# Side-chain swaps in a minibinder against a DUF4878 protein

The target was a DUF4878 domain-containing protein from Enterobacterales, and the sequence used may represent a single domain of it.

Target sequence: MKKRVSVAMLLIGGILLSGCGEKEPGEVAKDFYLAVEKKDVDKAYGMLYLNDADLNKEMQVKGKLQMIIGESSKSISARGGTKNVEIGEVTMGESTAKVALHVTFKNGTDKNERFNLRQKDKEWKVLLR

Starting minibinder, 63 residues: SDEAEKQLLYIYAAMLEYVQENGGDRKKLLRLYLRARRYLRKNPEKSDEIMREFTAEFKKKFI

Predicted structure:
């Protein structure tokens, strides 16, 4: 059946390319945590969900990130530094996601960090909450 | 340093937005900022501590 060969080629091409190139919400949350840990304000800012009002408030949004970085840096330093960051539970909505990261520290302690994300232009972005 | 002072200014800008939205004494916030900036200029090696203390004082006095 000649039609089956044409459909199979289209499906194979589509299947092979699906999911490549876009970060899942778990990976975005992990990358955001690591950007904050490295004190990379500009990278962390680029990963945020920014509504129209936020786009006129870059200084204020980066100020919020600086406060988060300061608190995170103190907590991480008190625990001897980060050992590992694993993606835990991910809960998907239509255009939203909730991610739990399991973070282990060099002093042997651990904690869960939770993030809310929303899609903008087919990219997952972090909500500051 | 110039980078640390920029970071402190950004933190102050976020705090000022909070006060504008939630109420509070803007002159008091300015005095807190200027004190933090003066300490930063005299002690640039303590920039992380100064920013954390500034944030903690803001939370105590305005939140």

The site on the target was mostly helical. It comprised Val41, Asp42 and a stretch from Met59 to Lys74, along with the loop residues Lys39 and Lys57. The binder faced it with its first and third helices. All structures and binding effects described here are model predictions, and experiments might show something different. Each trial made one swap in the best design so far, called the parent, and was compared with it.

## Trial 1: R52H

R52H left the design an about equally good binder by prediction. Arg52, in the binder's third helix, had rested against the target's Gly70 and Lys74. Histidine gave up Gly70 but still lay against Lys74 and formed a hydrogen bond to it. The gain and the loss may have cancelled, and the starting design remained the parent.

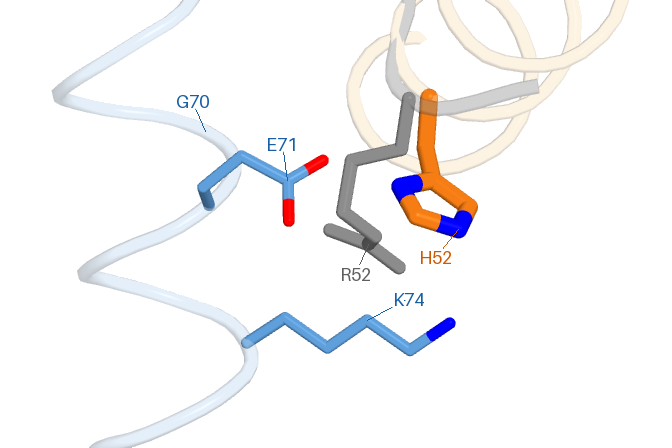
R52H beside Gly70, Glu71 and Lys74, with the old side chain in gray, the new one in orange and the target's residues in blue. Dashes in these pictures mark polar contacts in a single prediction; some don't hold up in repeat predictions, and the text doesn't count them.

## Trial 2: Y10W

With Y10W, predicted affinity for the target improved. Tyr10, in the binder's first helix, had packed against the target's Met59 and Lys62. Tryptophan kept both and extended to the target's Val41, while the binder's neighbouring Leu9 came into contact with Met59. The larger ring probably covered more of this nonpolar patch, to which lysine can contribute the hydrocarbon part of its side chain. The variant became the parent.

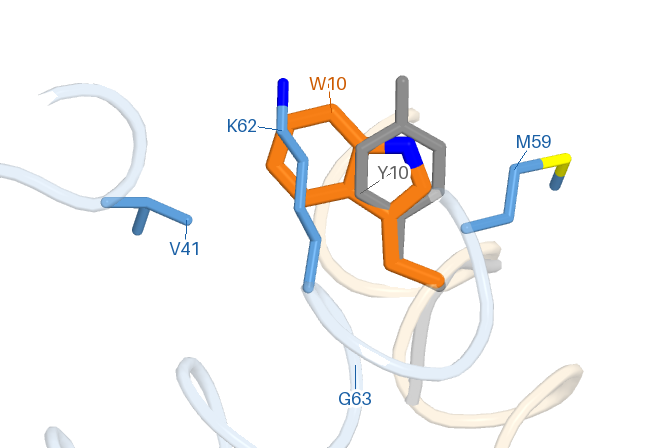
Y10W with the target's Val41, Met59, Lys62 and Gly63.

## Trial 3: K59E

K59E yielded a binder predicted to grip the target less firmly than the parent. Lys59, in the binder's third helix, had formed a salt bridge with the target's Glu71. The swap placed a negative charge near that same carboxylate, presumably turning attraction into repulsion. Lysine was retained.

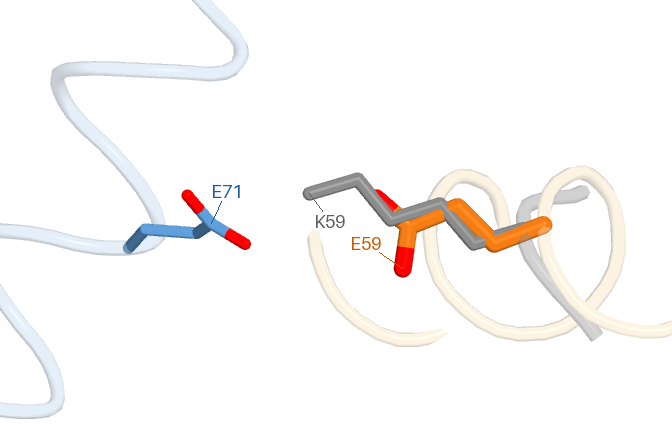
K59E near the target's Glu71.

## Trial 4: T55N

Carrying T55N, the modelled complex appeared far less stable than the parent's. Thr55 of the binder's third helix had sat against the target's Met67. Asparagine maintained that contact and added a hydrogen bond to the target's Glu71, so the contacts alone did not explain the decline. An extra hydrogen bond was no guarantee of a better design, and the swap was discarded.

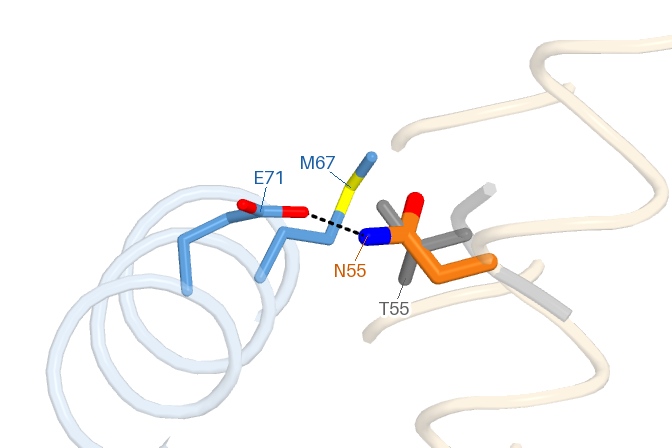
T55N with Met67 and Glu71 of the target.

## Trial 5: E17R

Judged against the parent, the E17R variant's predicted hold on the target was neither appreciably firmer nor looser. Glu17, in the binder's first helix, had formed salt bridges with the target's Lys57 and Lys64 and lain against Gln60. With arginine the binder docked differently, and the new side chain met the target's Val41 and Gln66 and paired with Asp42. The tie therefore compared different arrangements and did not show that the original lysine pocket accepted a positive charge. The parent was unchanged.

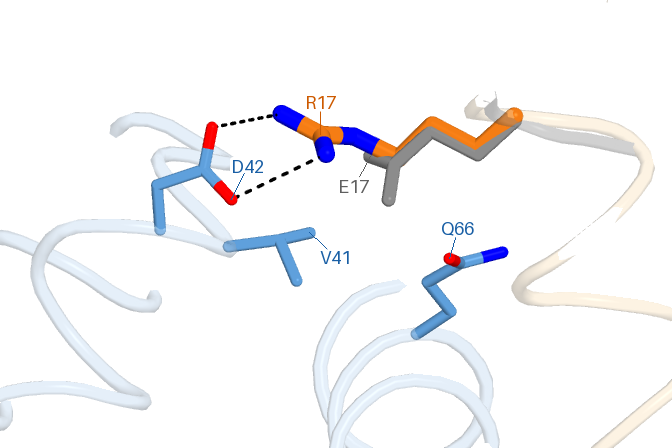
E17R with the target's Val41, Asp42 and Gln66, the old binder laid onto the new pose.

## Trial 6: M51I

In the M51I variant, the predicted interaction with the target was greatly weakened. Met51, in the binder's third helix, had leaned on the target's Gln66. With isoleucine, no reliable placement of the binder emerged, leaving no new contacts to interpret. A flexible, unbranched chain may have fitted where one branched next to the backbone could not. Methionine stayed.

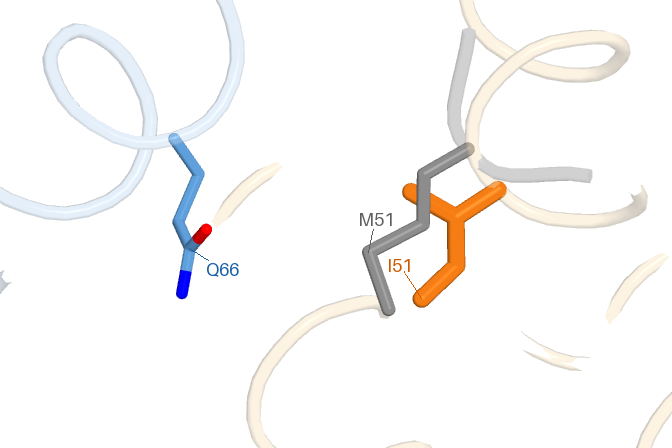
M51I beside the target's Gln66.

## Trial 7: T55I

T55I left the design a much weaker binder by prediction. Like the threonine before it, the binder's Ile55 touched the target's Met67. Elsewhere, the binder's Ala14 gained contact with the target's Lys64, while its Arg52 came away from Gly70 and Lys74. This suggested that the extra bulk had shifted the third helix, even though a nonpolar side chain should suit a methionine partner. The swap was not kept.

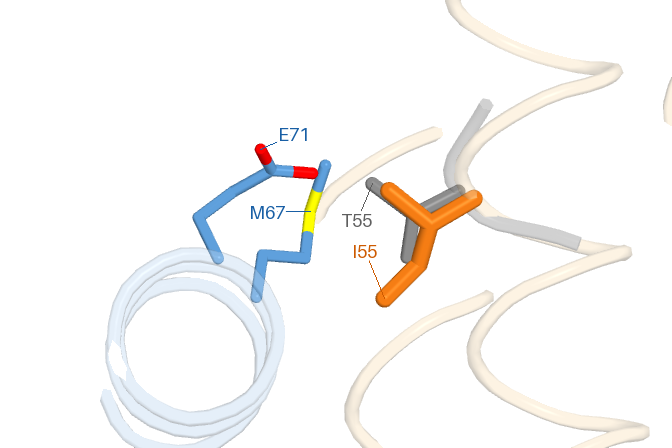
T55I with the target's Met67 and Glu71.

## Trial 8: E21D

With E21D, predicted affinity worsened sharply. Glu21, in the binder's first helix, had formed a salt bridge with the target's Lys57 in the starting design but only grazed it in the parent. Aspartate preserved the charge, yet the binder could no longer be positioned with confidence. So marginal a contact hardly explained the effect, though aspartate's shorter reach and poorer fit to helices may have contributed. Glutamate was retained.

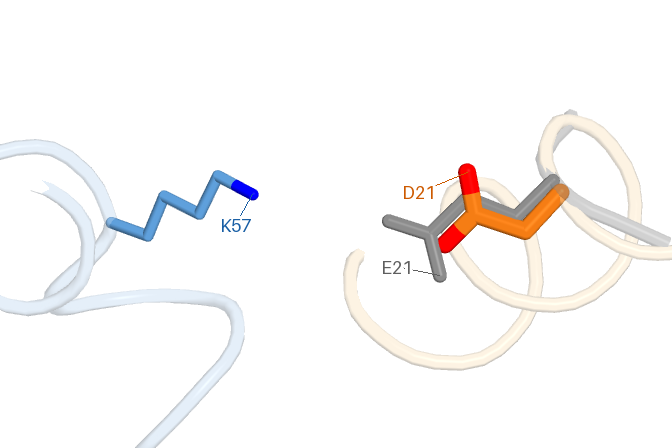
E21D near the target's Lys57, with the variant laid onto the earlier design's pose.

## Trial 9: T55M

T55M yielded a binder expected to grip the target far less firmly than the parent. The binder's position 55 still met the target's Met67, and the changes seen with isoleucine recurred: the binder's Ala14 reached Lys64, and its Arg52 lost Gly70 and Lys74. Polar, branched and flexible replacements had now all fared badly. Each was larger than threonine, so limited room was a plausible common cause. The parent kept Thr55.

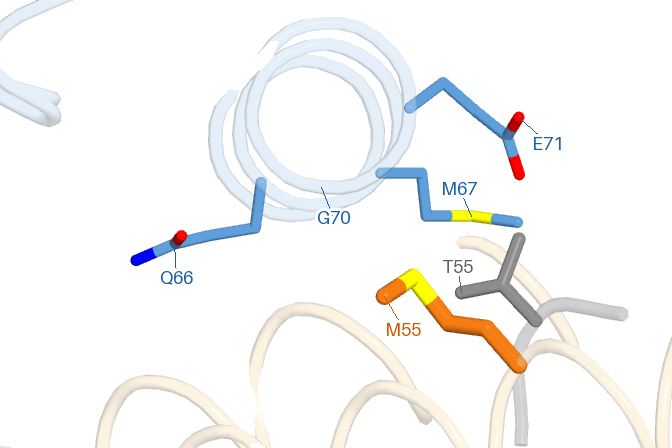
T55M among the target's Gln66, Met67, Gly70 and Glu71.

## Trial 10: I11A

Carrying I11A, the computed complex appeared much less stable than the parent's. Ile11, in the binder's first helix, had been seated against the target's Gln66 and Met67. After truncation to alanine, the binder had no well-defined position on the target. The likely cost was the loss of nonpolar bulk in the middle of the interface, and isoleucine was kept.

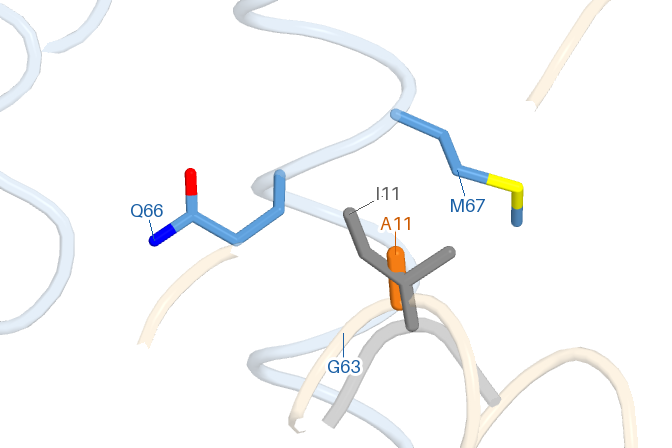
I11A with Gly63, Gln66 and Met67 of the target.

## Trial 11: Q7K

Judged against the parent, the Q7K variant's modelled hold on the target was far looser. Gln7, in the binder's first helix, had lain against the target's Gln66. In the variant the binder adopted another orientation, with lysine touching the target's Gln60 instead. Because the whole arrangement changed, the loss could not be traced to a single contact. The swap was set aside.

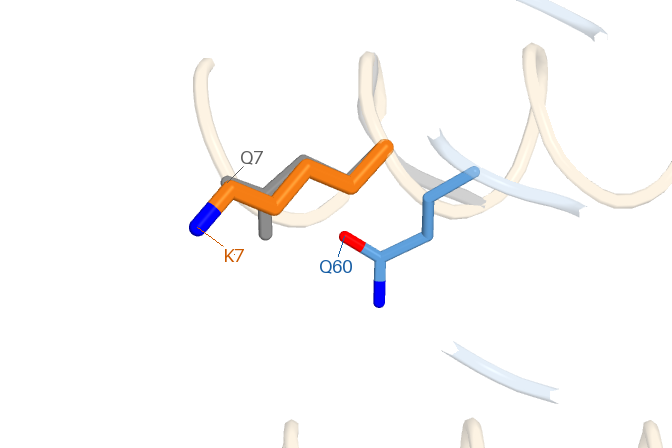
Q7K and the target's Gln60, with the old binder laid onto the new pose.

## Trial 12: E17L

In the E17L variant, the predicted interaction was severely weakened. The binder's position 17 lost its salt bridges to the target's Lys57 and Lys64 and its contact with Gln60. As with arginine, the binder moved and brought this position against the target's Val41 and Gln66, but leucine could not pair with Asp42. Together the results suggested that Glu17 helped fix the original orientation, and that only the charged replacement found compensation elsewhere. Glutamate stayed.

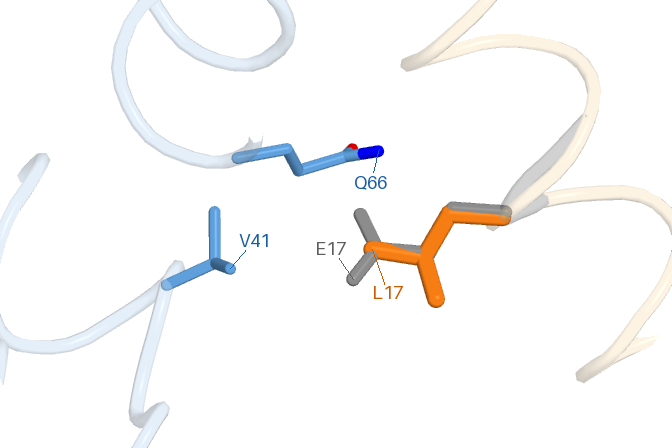
E17L with the target's Val41 and Gln66, the old binder laid onto the new pose.

## Trial 13: R52Y

R52Y left the design a stronger binder by prediction. Where the binder's Arg52 had touched the target's Gly70 and Lys74, tyrosine packed against Glu71 and Lys74. A broad, neutral ring could plausibly lie along both long side chains without bringing a positive charge close to the lysine. The smaller histidine, which had only matched arginine, had not made the Glu71 contact. The new parent carried Y10W+R52Y.

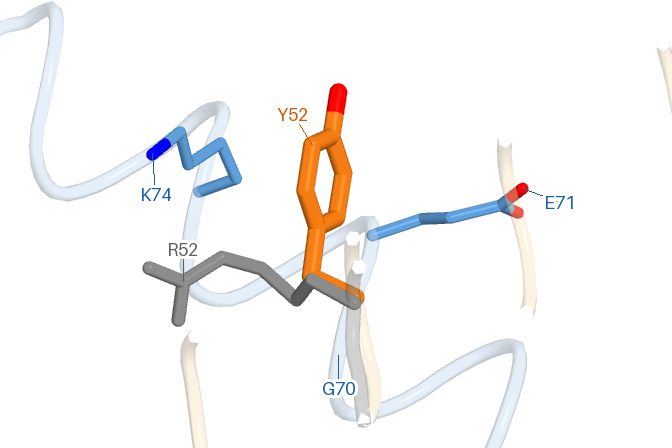
R52Y with Gly70, Glu71 and Lys74 of the target.

## Trial 14: E21R

With E21R, computed affinity for the target worsened. The binder's Glu21 had made only glancing contact with the target's Lys57, whereas arginine brought a like charge close to it. Repulsion was the likely penalty, although charge could not be the whole story at a position where aspartate had also fared badly. The swap was dropped.

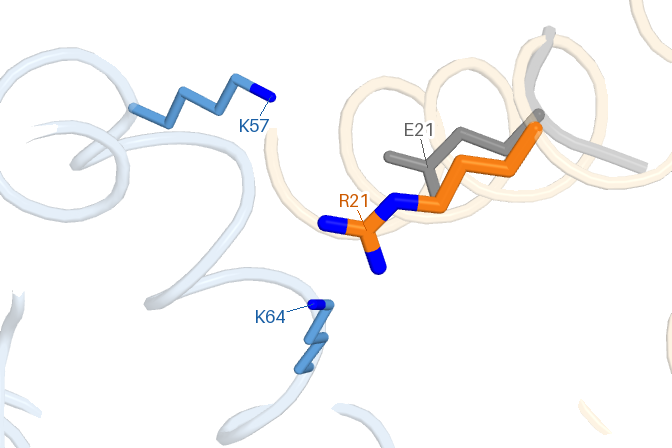
E21R near the target's Lys57 and Lys64.

## Trial 15: W10D

W10D yielded a binder predicted to grip far less firmly than the parent. Aspartate at the binder's position 10 still touched the target's Met59 and Lys62 but no longer reached Val41, and a new contact between the binder's Met15 and the target's Met67 did not make up the difference. The order of tryptophan, tyrosine and then aspartate suggested that this patch rewarded broad nonpolar cover, despite the nearby lysine. Trp10 was retained.

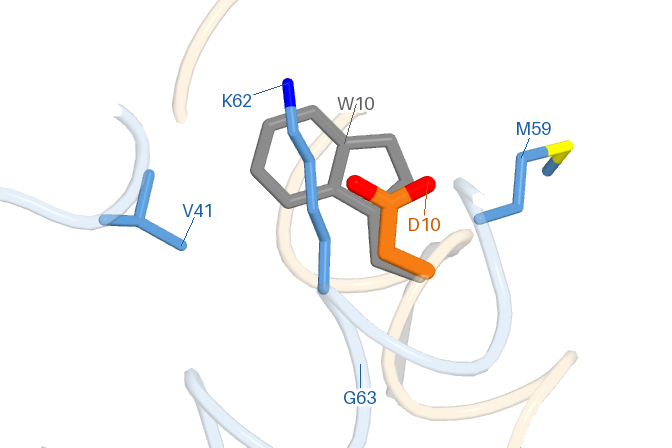
W10D with the target's Val41, Met59, Lys62 and Gly63.

## Trial 16: A14I

Carrying A14I, the complex was predicted to be much less stable than the parent's. Ala14, in the binder's first helix, had nestled against the target's Gln60, Gly63 and Lys64. Isoleucine left the binder without a convincing docking position. An alanine facing a glycine lets helices approach closely, and a bulky branched side chain probably prevented this. Alanine was kept.

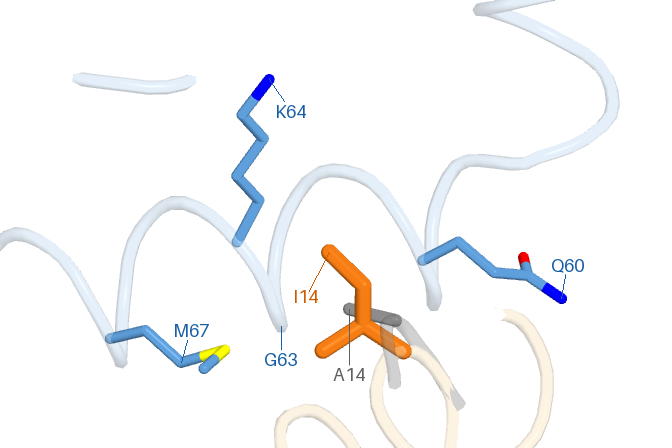
A14I among the target's Gln60, Gly63, Lys64 and Met67.

## Trial 17: K59R

Judged against the parent, the K59R variant's predicted hold was essentially the same. Arginine at the binder's position 59 preserved the salt bridge to the target's Glu71 and also packed against that residue, with no clear benefit. Taken with K59E, this implied that the positive charge mattered more than the group carrying it. The parent kept lysine.

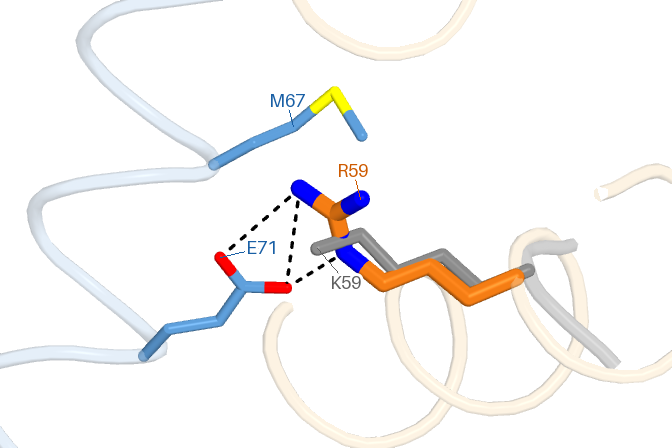
K59R with the target's Met67 and Glu71.

## Trial 18: Q7R

In the Q7R variant, the modelled interaction with the target was strengthened. Arginine at the binder's position 7 kept glutamine's packing against the target's Gln66 and added hydrogen bonds to that residue and to the backbone of the target's Lys39. Since lysine had fared far worse in an earlier parent, charge alone was an unlikely explanation. The reach of arginine and its forked, hydrogen-donating tip probably allowed it to link the loop and the helix. The parent became Q7R+Y10W+R52Y.

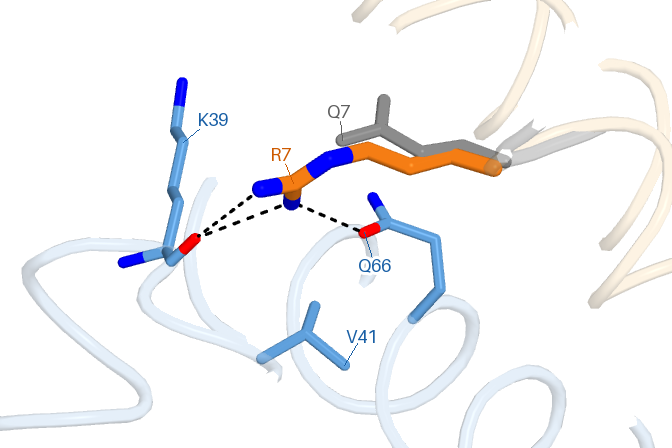
Q7R with Lys39, Val41 and Gln66 of the target.

## Trial 19: D48Q

D48Q left the design about as good a binder as the parent, by prediction. Asp48, in the binder's third helix, had formed a salt bridge with the target's Lys39. Glutamine simply rested against that lysine, while the binder's Arg7 gained contact with the target's Val41. Either the salt bridge contributed little or the new packing offset its loss. The swap was not carried forward.

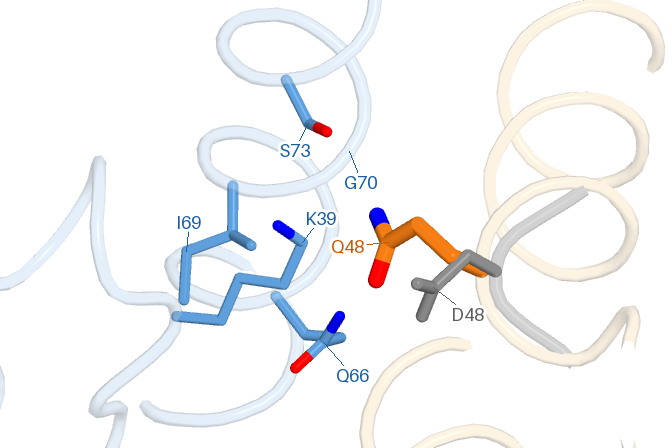
D48Q with the target's Lys39, Gln66, Ile69, Gly70 and Ser73.

## The final design

The best design overall was Q7R+Y10W+R52Y. Its predicted binding was far better than that of the starting design, and its interface was modelled with confidence.

Final sequence: SDEAEKRLLWIYAAMLEYVQENGGDRKKLLRLYLRARRYLRKNPEKSDEIMYEFTAEFKKKFI

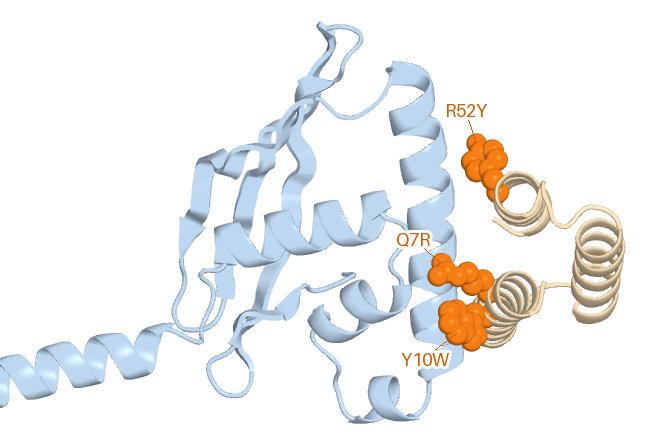
The whole final complex, with the target in pale blue, the binder in pale orange and the side chains that differ from the start as orange spheres.

## What this target wants from a binder

The predictions favored a closely fitted centre. On the binder, this meant Ile11 against the target's Gln66 and Met67, a small Ala14 opposite Gly63, a flexible Met51 against Gln66 and a compact Thr55 against Met67. Around that centre they favored large side chains with suitable partners: tryptophan at position 10 over the target's Val41, Met59 and Lys62, tyrosine at 52 along Glu71 and Lys74, and arginine at 7 bonding to Gln66 and the Lys39 backbone.

They also favored complementary charges, with the binder's Glu17 facing the target's Lys57 and Lys64, Glu21 near Lys57, and lysine or arginine at 59 facing Glu71. Arginine at 17 kept pace only in a different binding arrangement, while position 48 accepted either aspartate or glutamine.

The changes to avoid, by prediction, were added bulk at binder positions 14 and 55, a small residue at 11, aspartate at 10, leucine at 17, and like charges opposite the target's Lys57 or Glu71. Chemical resemblance was an unreliable guide, since aspartate could not stand in for glutamate at 21, isoleucine for methionine at 51, or lysine for arginine at 7.